The target is a HIRAN domain-containing protein from Actinomycetes. The site is a largely helical surface bordered by strands and loops, and the binder is a helical minibinder of 70 residues.

Target sequence: MGEANAYVRFQGTVRSPRGHFPGVFALVNNLAREGKLTAEQERFRRAGNDWYDAAYTDPSTVDPSVYDDRVNPGAVAWFKPTAVGLIARVGGYLEILAAHGVDCRLLRSADPGRVVYEDAHQVVVVPYERLAHLRL

Starting binder sequence: QLSAEERLDLILRAFELASEFRRRRRRSGGEPSEEEKEALFSILSALKKNSDDDDVTYFARILAYFLIYN

Co-folded model of the target and the binder:
Amino acid sequence: MGEANAYVRFQGTVRSPRGHFPGVFALVNNLAREGKLTAEQERFRRAGNDWYDAAYTDPSTVDPSVYDDRVNPGAVAWFKPTAVGLIARVGGYLEILAAHGVDCRLLRSADPGRVVYEDAHQVVVVPYERLAHLRL
Amino acid sequence: QLSAEERLDLILRAFELASEFRRRRRRSGGEPSEEEKEALFSILSALKKNSDDDDVTYFARILAYFLIYN
């Protein structure tokens, strides 16, 4: 039963300049921005990003402040465990990262932080580590 | 017939095994054992048997990833 209702996030192992670990989509998009993807990888990325854009909601279109560091420091999205198809399709992104030597970790947590947005497929949370620094 | 929870667990276990095989090969050139290969193929077989059509591409990519690094 341990991880039966655990949220799922795929993220890098290197902190961004803003202090958080980028998610799997940001990591692949960064490789694209740096011009490192092959034509086949870029085709996959564009098609995959289009599919995800149609498949579930960008939380910032519902709450424009959700990712504002002043409001929700270090906020990141986690998949709900019922979003099996969304999670499964991450596999192709992981393959691209592996081809470029970019580490990406699979995280599971039943309680990843303070929930600041929720829909049918995901939660956006402020990680508890970030909240602990605010308590003084 | 697998529940959504059971399918998720298998998907995540397949991701972990594939990542472990790649890390081992990259670090030492080591091959997965026959037991490890059988574990991955068993997971992929169970997912294929119990998936809808949208998961077929996922299965193919995981298997291709494993075979490329085998």

All structures and outcomes here are computed predictions, and none has been checked by experiment. Edits always refer to the binder, and each design is made from and compared with the running best, initially the starting sequence.

## Design 1: R7M+F15Y+R61K

What does R7M+F15Y+R61K do, given that Arg7 grazes the target's Val84, Phe15 rests against its Phe10, Gly91 and Leu94, and Arg61 meets its Phe44 and Gly92 and forms a salt bridge with its Glu95?

The design comes out about level in silico and is set aside. In a shifted pose, Met7 has no steady contact, Lys61 retains only target Glu95, and Tyr15 trades target Gly91 for Leu106 and a hydrogen bond to the Cys104 backbone. Gains and losses may cancel.

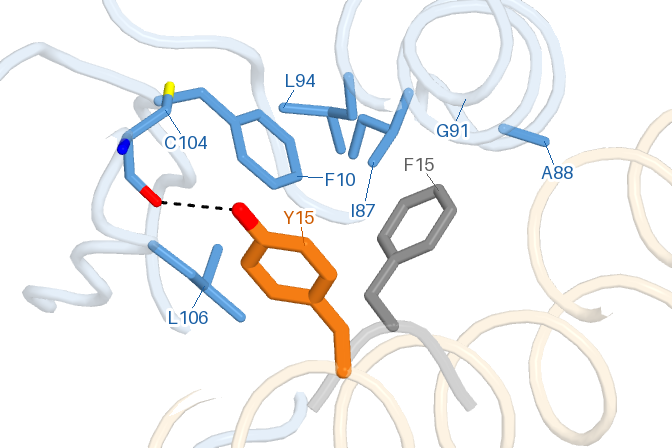
F15Y, with the old side chain gray, the new one orange and target residues including Phe10, Leu94 and Cys104 blue. Only one of the repeated predictions is pictured each time, with dashes for its possible hydrogen bonds; the discussion ignores those that don't recur across predictions.

## Design 2: A4D+F15M+I62R+L63E

Binder Ala4 brushes target Val84, Phe15 lies against the target's Phe10, Gly91 and Leu94, and binder Ile62 and Leu63 make no lasting contact. How does A4D+F15M+I62R+L63E fare?

It outperforms the start in silico and becomes the running best. The pose moves: Met15 fits among target Phe10, Ala88, Val90 and Leu94, and Arg62 reaches target Phe44 and forms a salt bridge with Glu95. Asp4 and Glu63 only skim the target. The flexible methionine and the new charge pair are plausible contributors, though neither is tested alone.

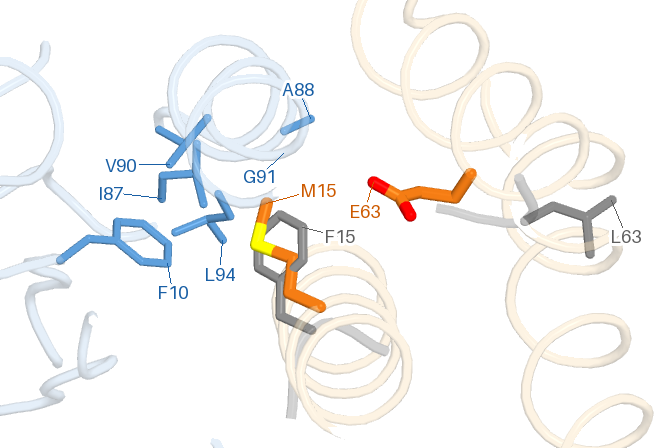
F15M+L63E near target Phe10, Ala88, Val90, Gly91 and Leu94.

## Design 3: L8Y

What happens with L8Y, which replaces a first-helix leucine lying against target Val8, Pro81 and Ile87?

The edit is expected to hurt badly and is dropped. No reliable pose emerges, so there are no new contacts to read. This nonpolar patch probably has room for leucine but not for a larger ring tipped with a hydroxyl.

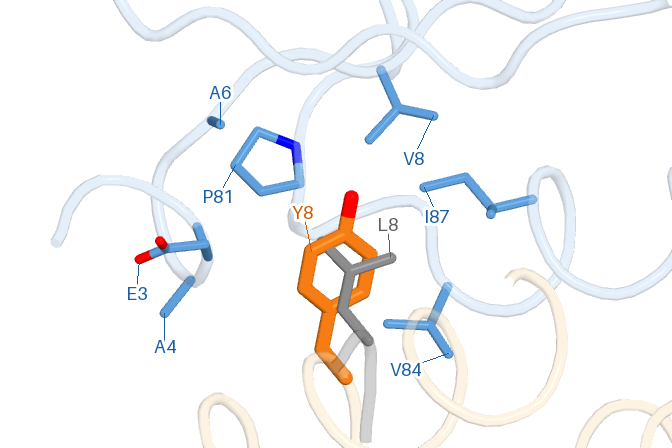
L8Y beside target Val8, Pro81 and Ile87.

## Design 4: M15N+D53W+V56G

How does M15N+D53W+V56G compare, when Met15 sits among target Phe10, Ala88, Val90 and Leu94, loop residue Asp53 grazes target Gly85, and Val56 brushes target Val84 and Ala88?

It underperforms severely in silico, yields no trustworthy pose and is discarded. Polar asparagine may suit the greasy patch poorly, glycine may weaken the binder's third helix, and tryptophan may crowd the loop, but these effects cannot be separated.

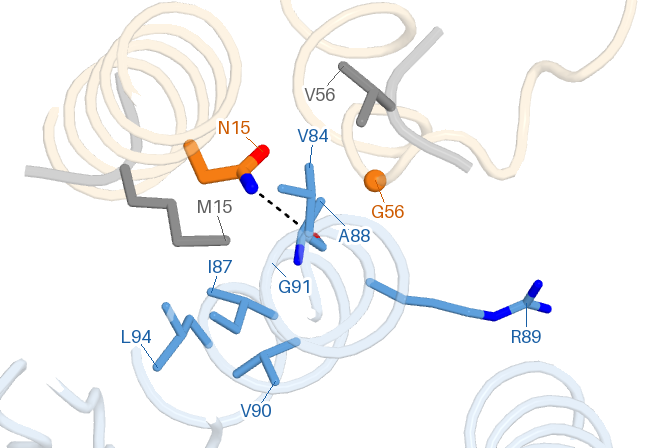
M15N+V56G with target Val84, Ala88, Val90 and Leu94.

## Design 5: E5A+N50G

In the binder, Glu5 now only skims target Ala4, and Asn50 in the second helix has no steady partner on the target. What comes of E5A+N50G?

The pair is expected to help, and both edits are carried forward. Ala5 still skims target Ala4 and Gly50 stays out of contact, so the contacts do not explain the gain.

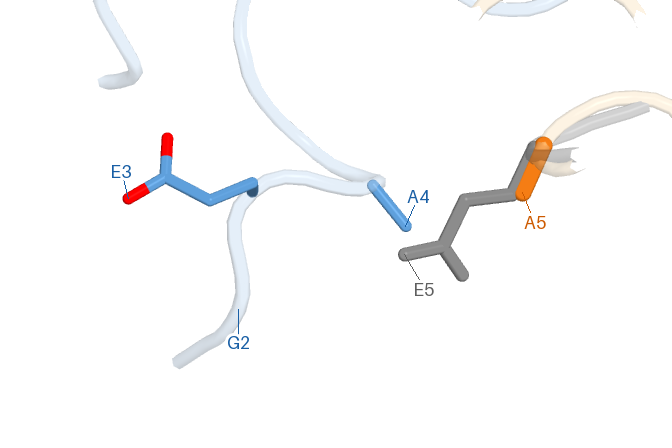
E5A next to target Gly2, Glu3 and Ala4.

## Design 6: D55M+V56A+R62G

On the binder's third helix, Asp55 meets target Trp51 and Gly85 and pairs with Arg89, Val56 grazes target Val84 and Ala88, and Arg62 meets target Phe44 and pairs with Glu95. What follows from D55M+V56A+R62G?

This design underperforms by a wide margin in silico, and the running best stands. Met55 still touches target Gly85 and Arg89, but Ala56 and Gly62 hold no contact. Removing both salt bridges and placing glycine in a helix probably costs more than a new bridge from binder Arg22 to target Glu95 returns.

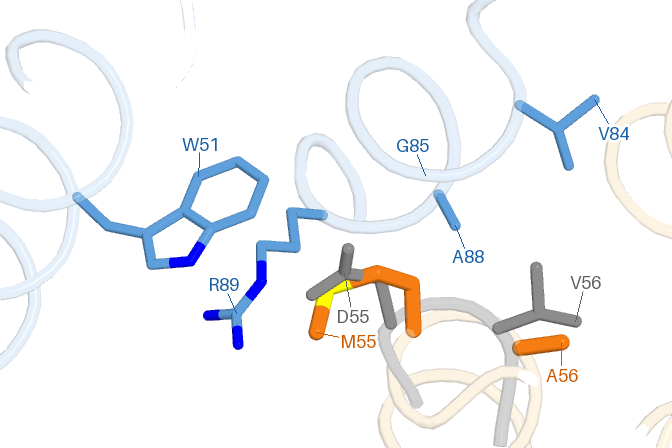
D55M+V56A facing target Trp51, Val84, Gly85 and Arg89.

## Design 7: R7L

What is the effect of R7L, where the first-helix arginine scarcely reaches target Val84?

The edit is expected to help and joins the running best. Leu7 settles against target Val84, likely because a compact nonpolar side chain covers a valine better than a long charged one does.

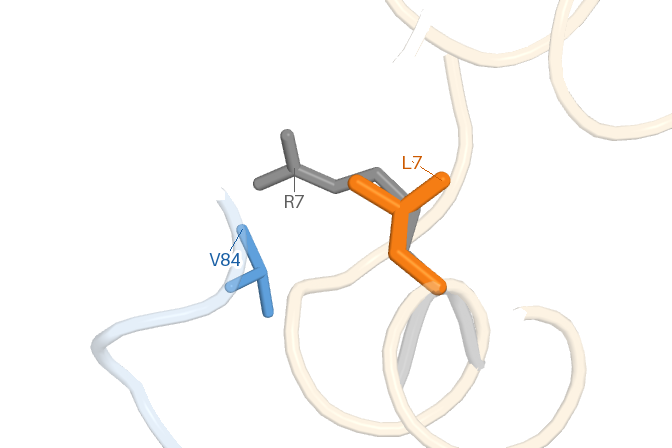
R7L beside target Val84.

## Design 8: F59I

Phe59 in the binder's third helix lies on target Ala88 and Gly91. How does F59I do?

Isoleucine underperforms in silico, so phenylalanine stays. Ile59 just brushes target Ala88 and loses Gly91. Such small target residues leave a shallow surface, which a broad ring probably covers better than a shorter, branched side chain.

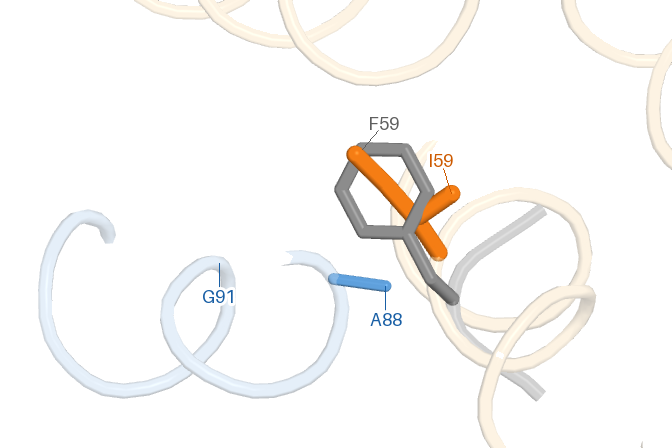
F59I opposite target Ala88 and Gly91.

## Design 9: E63Q

What does E63Q bring, removing the charge from a binder glutamate that only grazes target Gly91?

It is expected to hurt and is not kept. Gln63 forms a hydrogen bond with target Glu95, which also gains a salt bridge from binder Arg22 and closer contact with binder Arg62. These apparently favorable changes leave the loss unexplained.

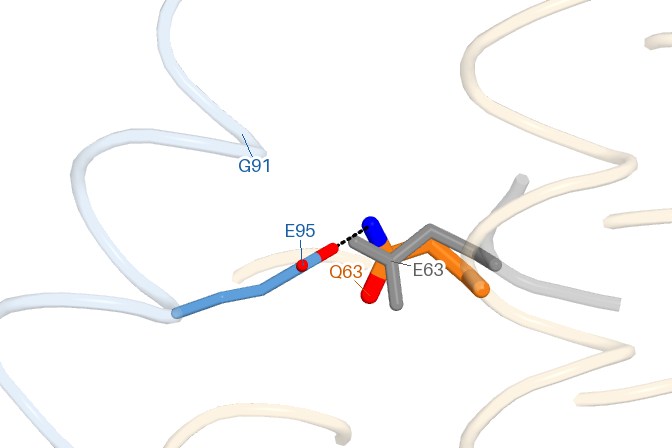
E63Q with target Gly91 and Glu95.

## Design 10: M15Y

Binder Met15 nestles among target Phe10, Ala88, Val90 and Leu94. Where does M15Y leave the design?

It underperforms the running best in silico, and methionine remains. Tyr15 touches target Phe10, Ile87, Val90, Gly91 and Leu94, with hydrogen bonds to the backbone of that target helix. Meanwhile binder Phe59 loses target Gly91, and binder Arg26 swaps a hydrogen bond to target Ala99 for a salt bridge with Asp103. The rigid ring may disturb neighboring packing, and its new bonds may not repay burying a hydroxyl.

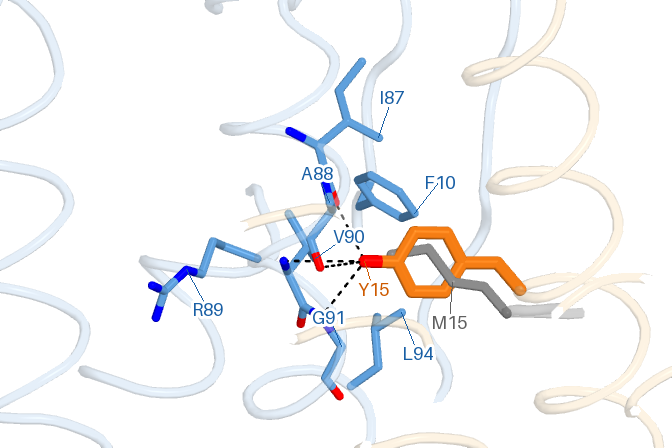
M15Y among target Phe10, Ile87, Val90, Gly91 and Leu94.

## Design 11: D53N

How does D53N turn out, at a binder loop position in faint contact with target Gly85?

Asparagine outperforms aspartate in silico and is retained. Asn53 lightly touches target Val84 as well as Gly85, too little change to explain much. Removing a charge from an acidic stretch of the binder may ease local repulsion.

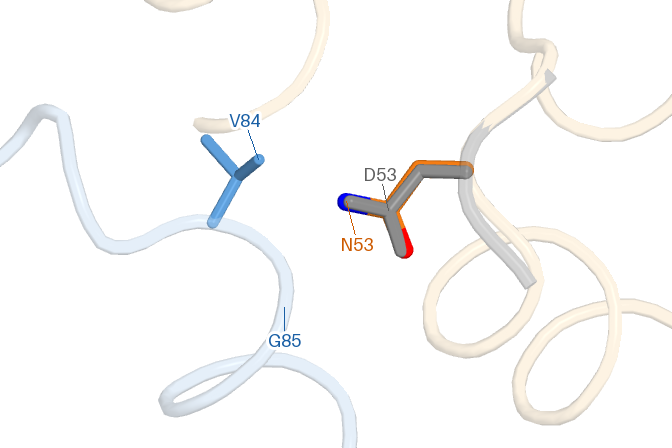
D53N near target Val84 and Gly85.

## Design 12: S42G

Ser42 in the binder's second helix has no lasting contact with the target. What does S42G do?

The prediction is essentially unchanged, and serine is kept. Gly42 makes no steady contact either, which suggests that this position matters little to the interface.

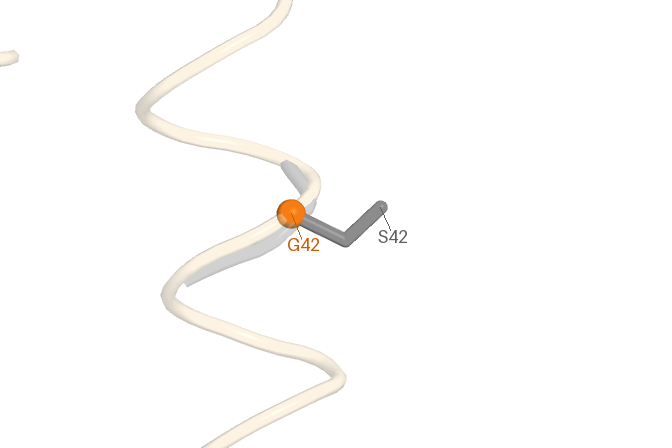
S42G, with no target residue near enough to draw.

## Design 13: E16Q+R27E+D55S

What results from E16Q+R27E+D55S, when Glu16 rests on target Leu106, Arg27 has no steady partner, and Asp55 meets target Trp51 and Gly85 and forms a salt bridge with Arg89?

Together the edits are expected to help, and all enter the running best. Gln16 keeps target Leu106, Glu27 stays clear, and Ser55 touches target Gly85 and Arg89, with a hydrogen bond to the latter. The salt bridge therefore seems dispensable here, although no single edit can take the credit.

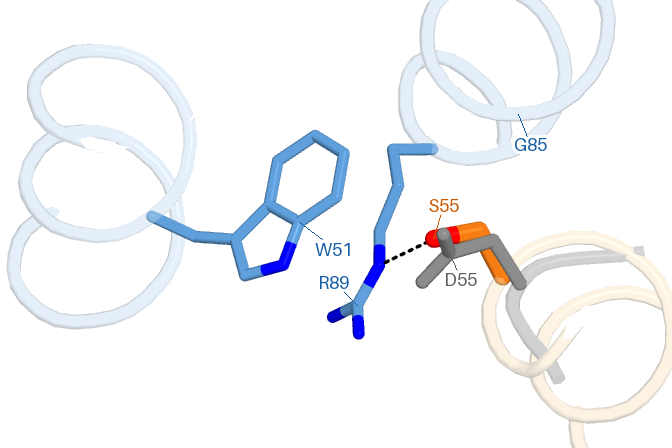
D55S alongside target Trp51, Gly85 and Arg89.

## Design 14: F59V

With binder Phe59 still covering target Ala88 and Gly91, how does F59V compare?

Valine is expected to hurt greatly and is rejected. Val59 reaches only target Ala88, and binder Met15, Val56 and Phe66 lose target Leu94, Val84 and Glu95, respectively. Taken with F59I, this suggests that the ring supports the surrounding interface and that the cost grows as the side chain shrinks.

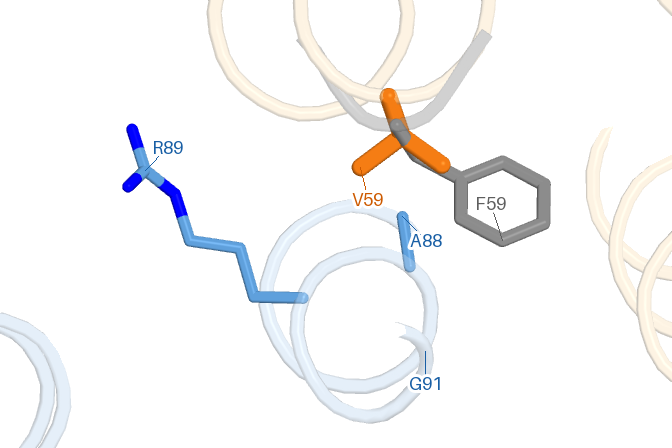
F59V across from target Ala88, Arg89 and Gly91.

## Design 15: A5S+R22H+S55T+Y58L

In the binder, Ala5 skims target Ala4, Arg22 meets target Glu95 and Ala98, Ser55 touches target Gly85 and bonds to Arg89, and Tyr58 leans on that same arginine. What about A5S+R22H+S55T+Y58L?

In silico the combination underperforms heavily, and none of it is kept. Ser5 changes little, His22 adds a hydrogen bond to target Glu95, and Thr55 leaves target Arg89 for Trp51 and the Gly85 backbone. Leu58 hardly reaches that arginine. Target Glu95 also loses its salt bridge with binder Arg62 and lies near the like charge of binder Glu63. Poorer contact with both charged target residues may explain the drop.

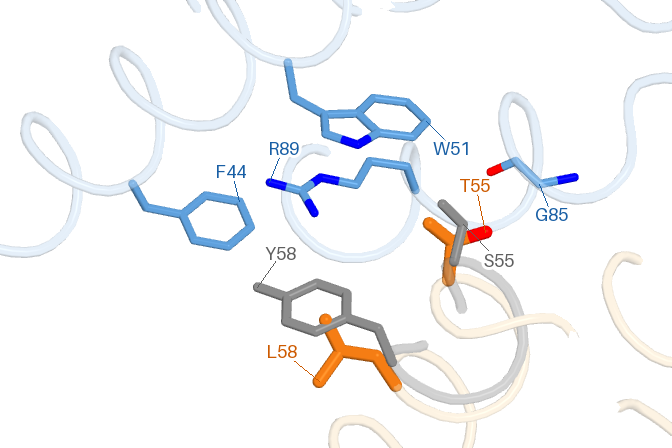
S55T+Y58L with target Phe44, Trp51, Gly85 and Arg89.

## Design 16: M15Y+Q16E+V56I+Y58I

How does M15Y+Q16E+V56I+Y58I fare, given that Met15 occupies the patch around target Phe10, while binder Gln16, Val56 and Tyr58 rest on target Leu106, Val84 and Arg89, respectively?

The set is expected to hurt and is left behind. Tyr15 again bonds to the target backbone while binder Phe59 loses target Gly91. Ile56 holds target Val84, but Glu16 loses its contact and Ile58 only grazes target Arg89. Since M15Y underperforms alone, it probably contributes here.

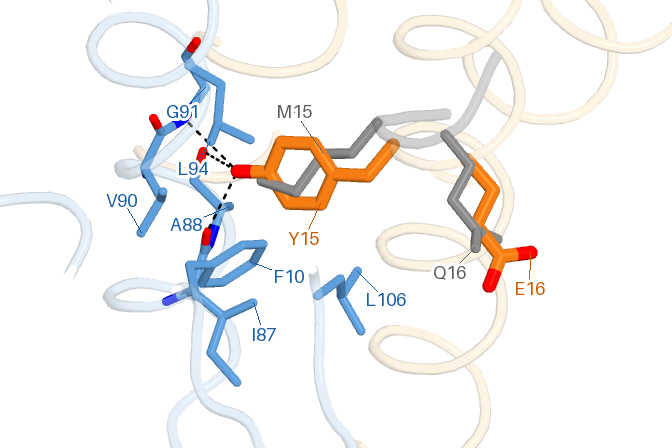
M15Y+Q16E near target Phe10, Gly91, Leu94 and Leu106.

## Design 17: D4E+F66H

Binder Asp4 now sits against target Thr82 and Val84, and binder Phe66 against target Glu95. What does D4E+F66H change?

The two designs roughly tie in silico, so the running best stays. Glu4 keeps only target Thr82, while His66 maintains contact with target Glu95 and adds a hydrogen bond. The changes may offset each other, or both positions may be tolerant.

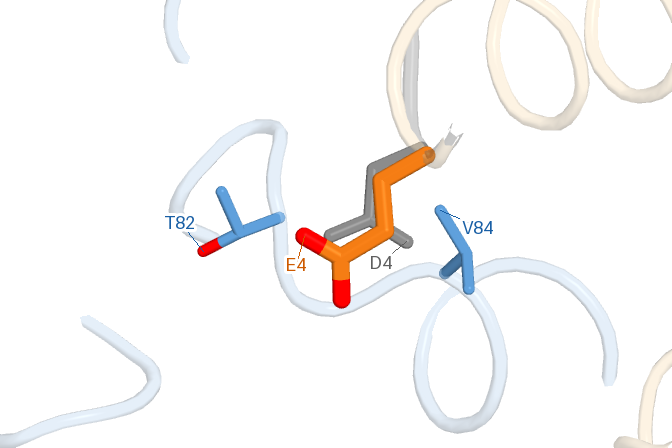
D4E beside target Thr82 and Val84.

## The overall best

Which design leads in the end? Design 13 does, far outperforming the start in silico with a confidently predicted interface. It carries A4D+E5A+R7L+F15M+E16Q+R27E+N50G+D53N+D55S+I62R+L63E.

Final binder sequence: QLSDAELLDLILRAMQLASEFRRRRRESGGEPSEEEKEALFSILSALKKGSDNDSVTYFARREAYFLIYN

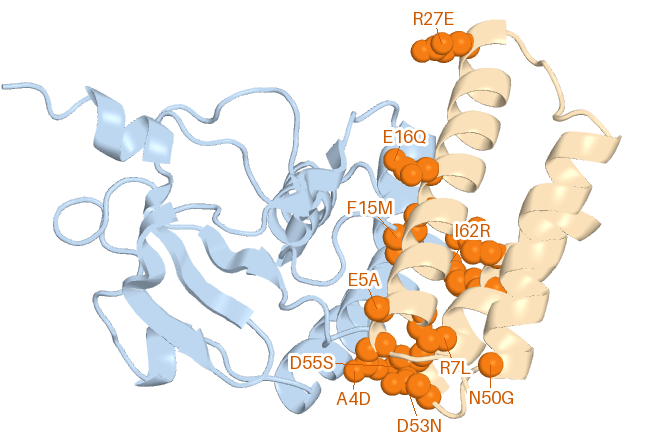
The whole final complex, with the target pale blue, the binder pale orange and side chains that differ from the start as orange spheres.

What does this target want from a binder? The predictions favor a nonpolar core supplied by the binder's first and third helices. That means Leu7 on target Val84, Leu8 against target Val8, Pro81 and Ile87, a flexible Met15 beside target Phe10 and Leu94, and the broad ring of Phe59 over target Ala88 and Gly91. Binder Ile11 and Leu12 extend this surface but are never varied.

Around the core, the favored design meets target Arg89 with a small polar Ser55 and an aromatic Tyr58, and target Phe44 and Glu95 with a positively charged Arg62. These preferences are less certain because they come from combined edits.

The predictions argue against tyrosine at binder positions 8 and 15, smaller branched residues at 59 and glutamine at 63, and more tentatively against asparagine at 15 or glycine in the third helix. Extra hydrogen bonds alone do not signal a better design, especially when the nonpolar fit around them suffers.